The target is the NTP pyrophosphohydrolase MazG putative catalytic core domain-containing protein.

Target sequence: MGKEHTFQELIEITKGVFREFEKVEQRPWTVEVTMMELSKQIGDLAKHIMVFEKYYLKEREENPNYKTTKEDIGDELADILYCLIRISEHYKINLEEAHLEARRNELKSLKKEPSF

Starting minibinder: SERERLLSELERLIREYGLNLPRPFVRLLRGHPEVSDRYAFEVIEKLGYILAYQAPAEGMSEEVLRRVDRLIDAAEAARAAA

The predicted pose of the binder on its target:
Amino acid sequence: MGKEHTFQELIEITKGVFREFEKVEQRPWTVEVTMMELSKQIGDLAKHIMVFEKYYLKEREENPNYKTTKEDIGDELADILYCLIRISEHYKINLEEAHLEARRNELKSLKKEPSF
Amino acid sequence: SERERLLSELERLIREYGLNLPRPFVRLLRGHPEVSDRYAFEVIEKLGYILAYQAPAEGMSEEVLRRVDRLIDAAEAARAAA
Repeated sequence: MGKEHTFQELIEITKGVFREFEKVEQRPWTVEVTMMELSKQIGDLAKHIMVFEKYYLKEREENPNYKTTKEDIGDELADILYCLIRISEHYKINLEEAHLEARRNELKSLKKEPSF
Repeated sequence: SERERLLSELERLIREYGLNLPRPFVRLLRGHPEVSDRYAFEVIEKLGYILAYQAPAEGMSEEVLRRVDRLIDAAEAARAAA
């Protein structure tokens, strides 16, 4: 496993990657374009899961161009996270705090007191 | 246009079978006609995979899944040609 990173460190790493892409992009990514990219990544996640679980058409599952590993699913989850971080940066949302608050509210709805 | 044909087919599948998960993203794509055909075909293909996931989960027949798969194939071919 090498180096551990906090969630906030992953966000900062991701923002650094944004800045590098912005240097070569001809147009700034709008939030609308980011949402379209997110929809693409959701579709790819669905594809990978269907093939991995053998939940699609047999001929697609057997097509070597569709072969899917656990690592392919992980790559897609990472790409979804990238889109989510990009959206949060657009709106100046502290994504870590938003996540924690949502989880606190869920525990409270189950009549449990959050320790975080 | 091929983009309009594929979008119309996608919308028909959503409407005919009540496969509503990708509907907000279809609307979003329709609101951005300035994107390239290549990009639009890619989005359509991937929204097709959302339908292909939804259809068996909601008990649709294999025939419905194959209609969705034909749309995916057409979008993939259109992207490759664009």

All structures and effects described here were computed by a predictive model rather than measured.

The first variant combined E42D and V43Y in binder helix 3 with L65P in helix 4. E42 had formed a salt bridge with target K40, V43 had rested on that same lysine, and L65 had covered target Y56 and L57. Introducing all three gave a predicted decline in binding. D42 kept the salt bridge and Y43 reached target M36, but P65 had no consistent partner. Proline was the natural suspect, since it tends to disrupt helices, though this variant could not isolate it. The starting design remained the baseline.

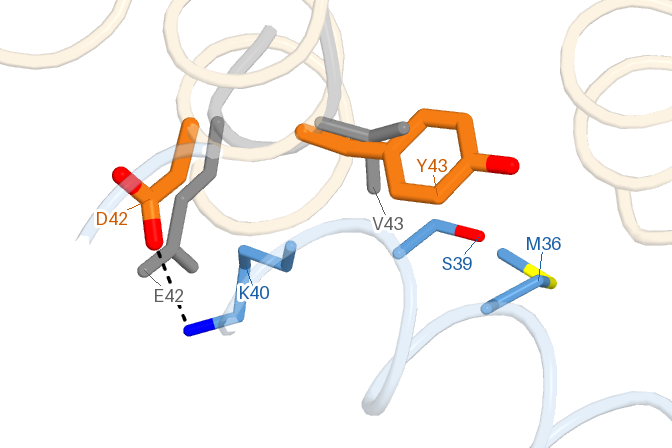
V43Y and E42D beside target M36, S39 and K40, with old side chains in gray, new ones in orange and target residues in blue. Each close-up shows one of several predicted models, with close polar atoms joined by dashes; only those that persist from model to model count as bonds in the text.

The next variant paired E42D and V43Y with F25L in helix 2, where F25 had lain against target M35 and S39. The short version: likely better binding, and this became the baseline. L25 only grazed those residues, D42 held its salt bridge, and Y43 spread across target M36, S39 and K40. Binder H32 and Y39 also gained hydrogen bonds, to target E32 and the backbone of target E37 respectively. The tyrosine's wider coverage plausibly helped, although three mutations shared the result.

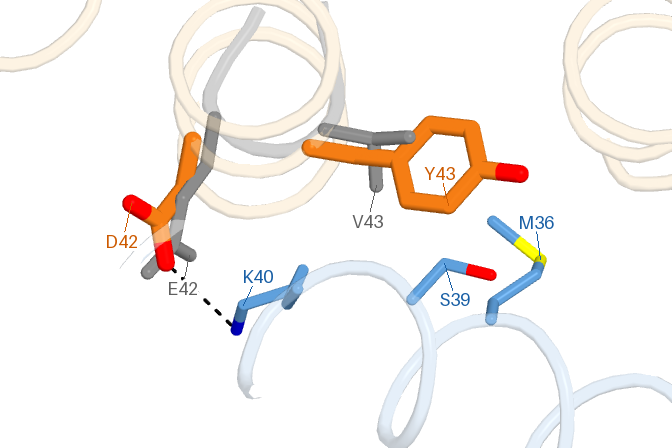
V43Y and E42D with target M36, S39 and K40.

L25F and D42E then restored two original residues, alongside Y49F in helix 3. L25 had skimmed the surface, D42 had paired with target K40, and Y49 had sat among target G43, K47, M50, Y56 and Y66, hydrogen bonding to the last. The prediction was that this set weakened binding, so it was dropped. F25 touched target S39, E42 kept the salt bridge, and F49 kept the ring's packing but lost the hydrogen bond. The missing hydroxyl may have mattered, as may either reversion.

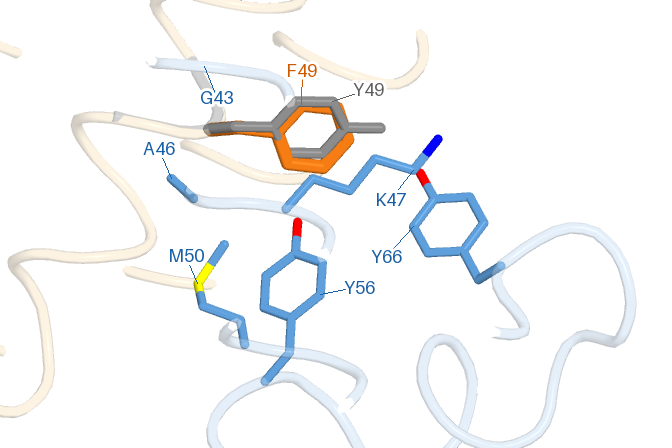
Y49F among target G43, A46, K47, M50, Y56 and Y66.

A single change was made to the binder: L65P, at the leucine covering target Y56 and L57. The computed outcome for binding was a decline, and leucine stayed. P65 only brushed target L57, and the hydrogen bonds recently gained by binder H32 and Y39 disappeared. Proline was therefore unfavorable by itself, probably through lost hydrophobic contact and strain on helix 4.

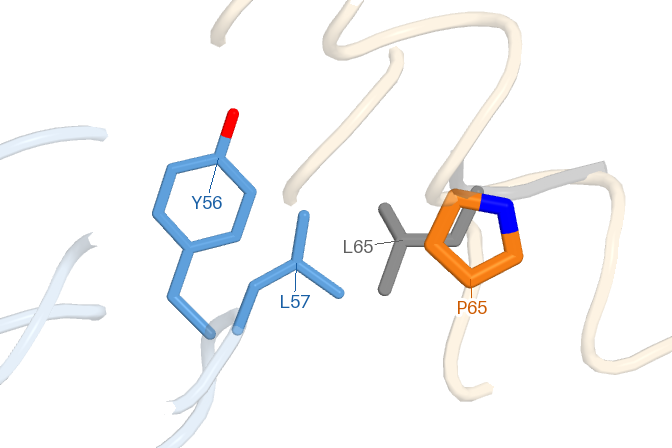
L65P next to target Y56 and L57.

Another variant carried H32R, K46A and P56N. The loop residue H32 had touched target M36 and hydrogen bonded to target E32, while in helix 3, K46 had bridged to target D44 and P56 had leaned on target Y55. The modelled interface was plausibly less stable afterward, and the baseline stood. R32 lay on target V33 and M36, A46 could make no salt bridge, and N56 added a hydrogen bond to the backbone of target Y55. That addition apparently did not repay the lost polar contacts.

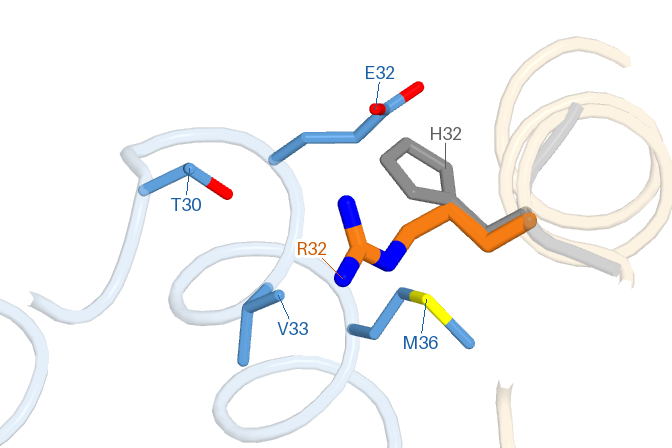
H32R near target T30, E32, V33 and M36.

D42N swapped the aspartate paired with target K40 for its neutral counterpart. Introducing it brought a decline in predicted binding, so D42 was kept. N42 still touched the lysine, but the salt bridge was gone and no other contact changed. Because the two side chains are nearly the same size, this was good evidence that the charge mattered.

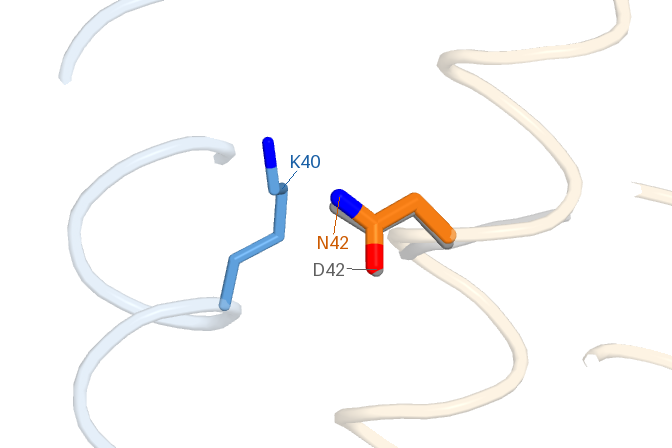
D42N beside target K40.

L28Y, E34M and I50L came together. In helix 2, L28 had contacted target E32, M35 and M36; loop residue E34 had grazed target R27; and I50 in helix 3 had fitted against target I42 and G43. In short, binding was likely much worse, and none was retained. M34 settled onto target R27, but Y28 kept only target M36, L50 kept only target I42, and binder H32 came away from its partners. I suspect a poorer shape fit, with the blame unresolved.

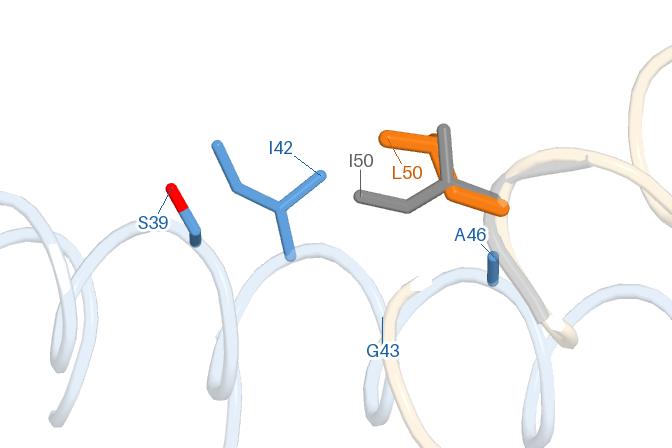
I50L with target S39, I42, G43 and A46.

E76D shortened a helix 4 glutamate that had made a salt bridge with target R60 and a hydrogen bond with target Y66. Going by the prediction, it left binding about unchanged, and the baseline kept E76. D76 had no lasting target contact, which suggested that those interactions were dispensable. A salt bridge on an exposed surface can contribute little, because water competes for both partners.

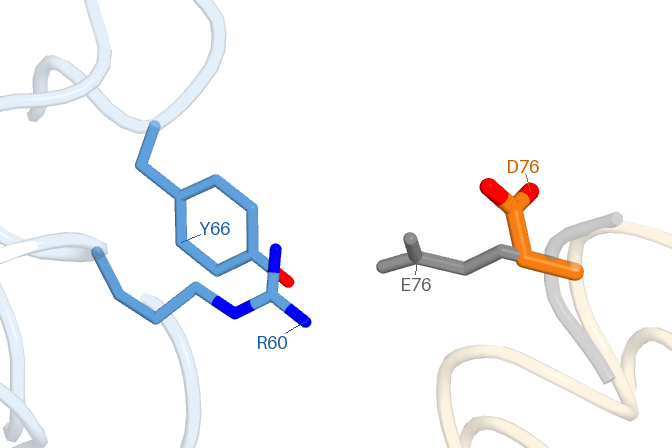
E76D near target R60 and Y66.

One mutation, Y43M, replaced the binder tyrosine spanning target M36, S39 and K40. The result was a decline in computed binding, so tyrosine stayed. M43 reached target M36 and K40 but missed S39, and binder H32 lost its hydrogen bond to target E32. A flexible, narrow side chain seemed to fill this patch less well than a broad ring.

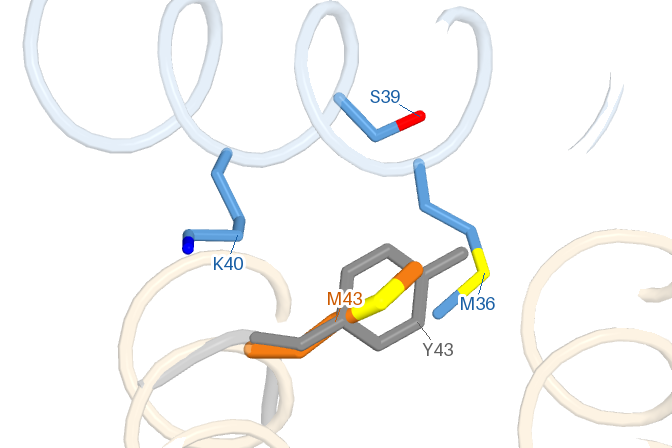
Y43M against target M36, S39 and K40.

R15E in helix 1 was tried with L21W and P22V in helix 2, all at positions without a consistent target contact. The predicted interface was plausibly more stable, and all three entered the baseline. The new residues made no regular contact either, and binder Y39 even lost its hydrogen bond to the backbone of target E37. The contacts did not explain the gain, though an effect on the binder's own fold was possible.

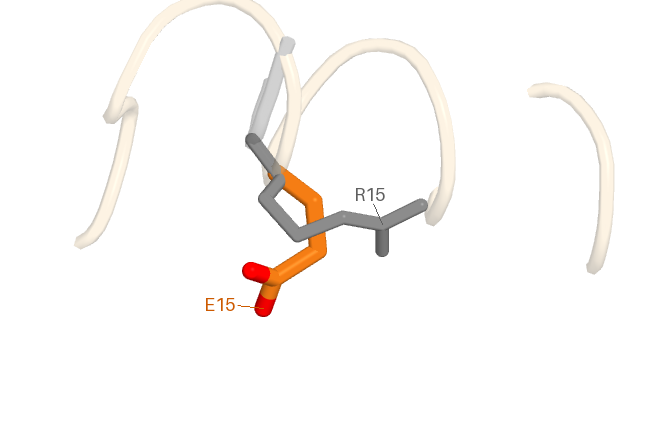
R15E, with no target residue close enough to be drawn.

The following variant contained E34Q, Y49H and R66M. E34 had been at the edge of target R27, Y49 had occupied its site by target M50, Y56 and Y66, and R66 in helix 4 had touched target L57 and paired with target E59. Predicted affinity fell below the baseline's, and the set was discarded. H49 hydrogen bonded to target Y56 but gave up target M50 and the bond to target Y66. Q34 had no regular partner, M66 lost the salt bridge, and binder A52 and L65 both slipped off target Y56. Looser packing around that tyrosine may have contributed.

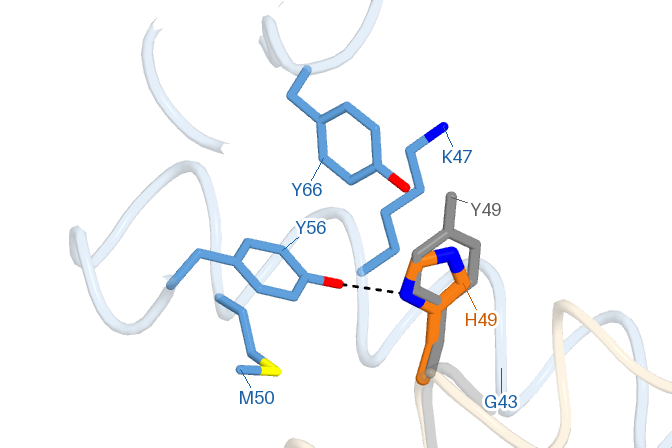
Y49H among target G43, K47, M50, Y56 and Y66.

Y49W revisited that site, together with D69Y and D73N in helix 4. Both aspartates had formed salt bridges with target R60, and D69 had also hydrogen bonded to target Y56. Putting these in produced a decline in modelled binding, leaving the baseline in place. W49 lost target G43, Y56 and the hydrogen bond to Y66. Y69 lay against target L57 and R60, while N73 offered that arginine only a neutral hydrogen bond. Larger rings apparently did not compensate for the lost fit and charge pairing.

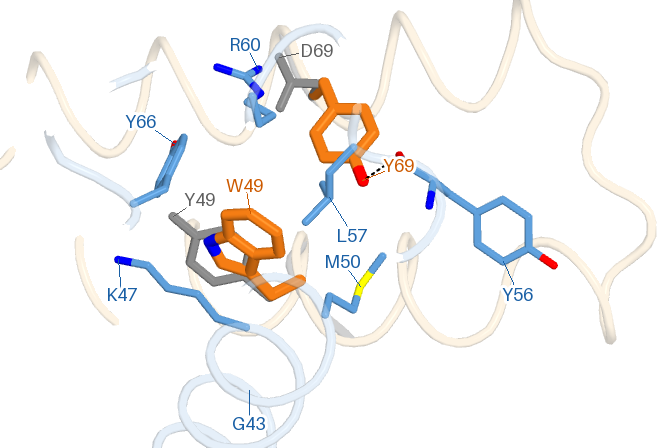
Y49W and D69Y with target G43, K47, M50, Y56, L57, R60 and Y66.

Next came L29V, Y53R and L65V. L29 in helix 2 had touched target M36, Y53 in helix 3 had covered target A46, I49, M50 and Y55, and L65 had rested on target Y56 and L57. The short version here: likely worse binding, with nothing carried forward. Both valines kept their partners, whereas R53 lost target I49 and Y55. A charged side chain on that largely hydrophobic patch was the most visible problem, though the smaller valines could also have cost something.

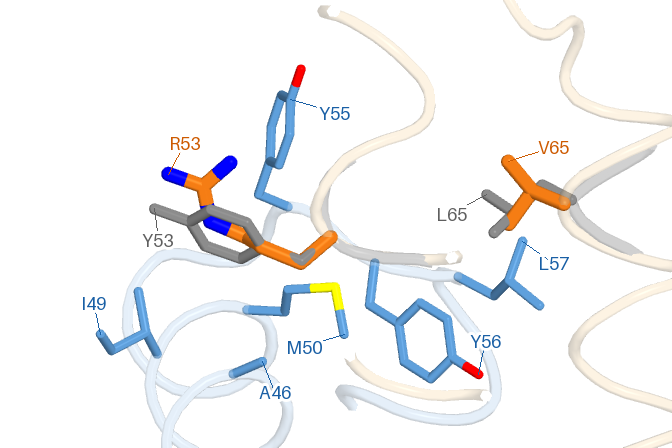
Y53R and L65V with target A46, I49, M50, Y55, Y56 and L57.

Y43V returned the original valine to the position where tyrosine had contacted target M36, S39 and K40. The expectation from the model was that this weakened binding, so Y43 remained. Like methionine, V43 touched target M36 and K40 without reaching S39. This isolated reversion supported the idea that V43Y had contributed to the earlier gain.

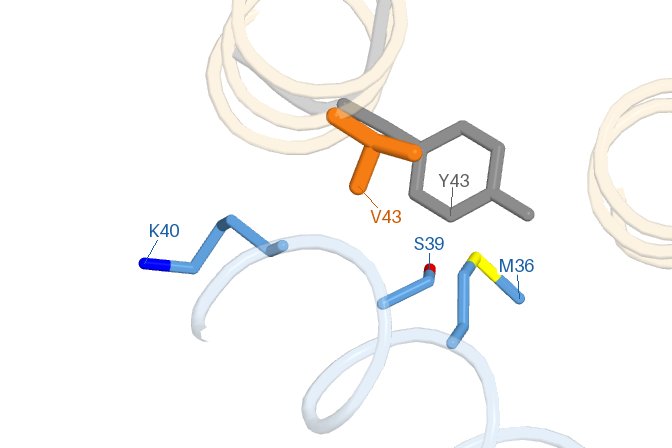
Y43V against target M36, S39 and K40.

Three mutations were then made to the binder: L25Q, L29F and D42N. L25 had lightly touched target M35 and S39, L29 had sat on target M36, and D42 had paired with target K40. The outcome for predicted binding was a large decline, and the baseline held. Q25 hydrogen bonded to target S39 and F29 stayed on target M36, but the salt bridge vanished, binder Y39 left target M36, and binder Y43 left target K40. D42N had already been unfavorable alone, and the helix 2 mutations may have compounded it.

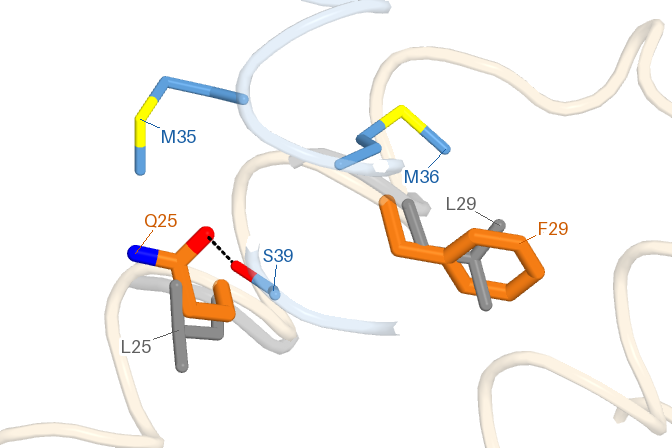
L25Q and L29F beside target M35, M36 and S39.

L47T, Y49D and L65W formed another variant. L47 in helix 3 had only just reached target S39, while Y49 and L65 had both contacted the region around target Y56. The computed interface was plausibly far less stable, and the variant was set aside. The binder could not be placed reliably on the target, so there were no new contacts to interpret. My suspicion fell on aspartate, a small charged residue replacing a well-packed ring, but it was never tested alone.

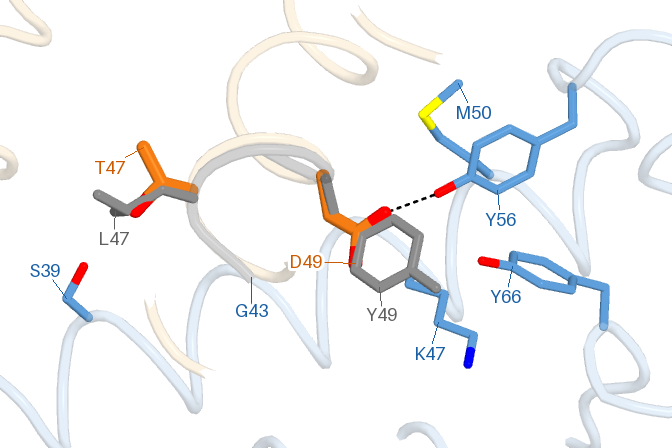
Y49D and L47T with target S39, G43, K47, M50, Y56 and Y66.

R27E reversed the charge of a helix 2 residue that had no regular partner on the target. Predicted affinity improved over the baseline, and the mutation was adopted. E27 made no persistent contact either, so the contacts offered no explanation. Longer-range electrostatics or interactions within the binder were possibilities.

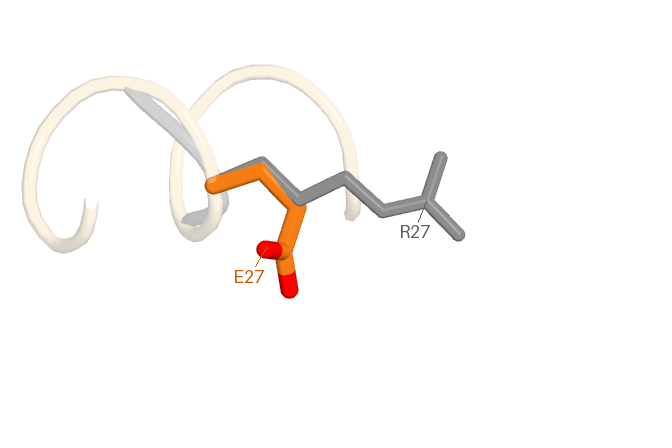
R27E, with no target residue near enough to show.

L28E, A52H and L65E altered three hydrophobic contacts. L28 had lain on target E32, M35 and M36, A52 on target M50 and Y56, and L65 on target Y56 and L57. Introducing them gave a steep decline in expected binding, and they were rejected. E28 hydrogen bonded to the backbone of target M36 but left target E32, H52 kept the alanine's partners, and E65 lost target Y56. Binder Y39, Y43 and Y49 each shed some packing too. Charges on these greasy surfaces were probably costly, as the extra bulk at position 52 may have been.

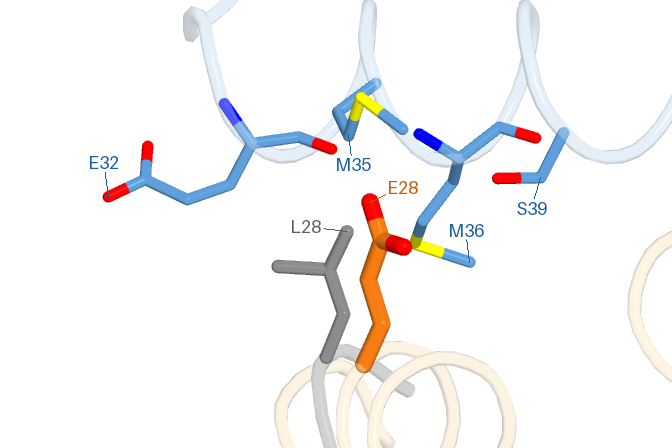
L28E near target E32, M35, M36 and S39.

The best design overall carried R15E, L21W, P22V, F25L, R27E, E42D and V43Y. It was predicted to bind far better than the start, with a confidently modelled interface.

Final sequence: SERERLLSELERLIEEYGLNWVRPLVELLRGHPEVSDRYAFDYIEKLGYILAYQAPAEGMSEEVLRRVDRLIDAAEAARAAA

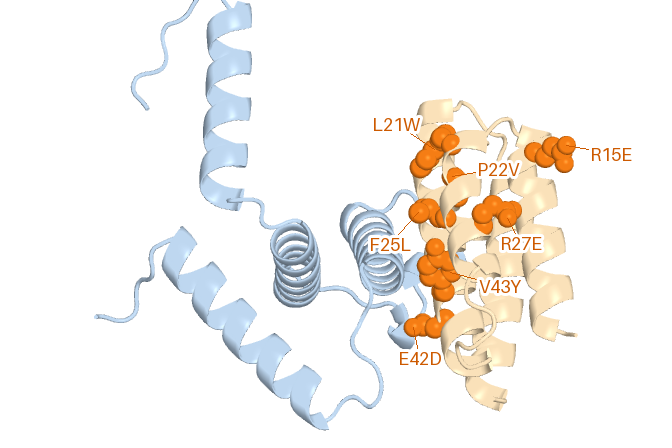
The whole final complex, with the target in pale blue, the binder in pale orange and side chains that differ from the start as orange spheres.

The predictions favored an interface built around binder helix 3 and its tyrosines: Y43 across target M36, S39 and K40, Y49 beside target M50 and Y56 with a hydrogen bond to target Y66, and Y53 over target A46, I49, M50 and Y55. Binder Y39 also hydrogen bonded to target E37, but was never varied. Around these, the preferred design kept aliphatic side chains at L28, L29, I50, A52 and L65, with H32 against target E32 and M36. It also matched charges, pairing binder D42 with target K40, K46 with target D44, R66 with target E59, and D69 and D73 with target R60.

Single mutations gave the firmest support to tyrosine at 43, a negative charge at 42 and leucine over proline at 65, while position 76 tolerated a shorter acid. The other preferences rested on combined mutations. On that evidence, the predictions argued against charged residues on the hydrophobic patches, against neutralizing the central salt bridges, and against replacing Y49, even with another aromatic. They also rewarded some mutations away from the interface, such as R27E, for reasons the contacts did not reveal.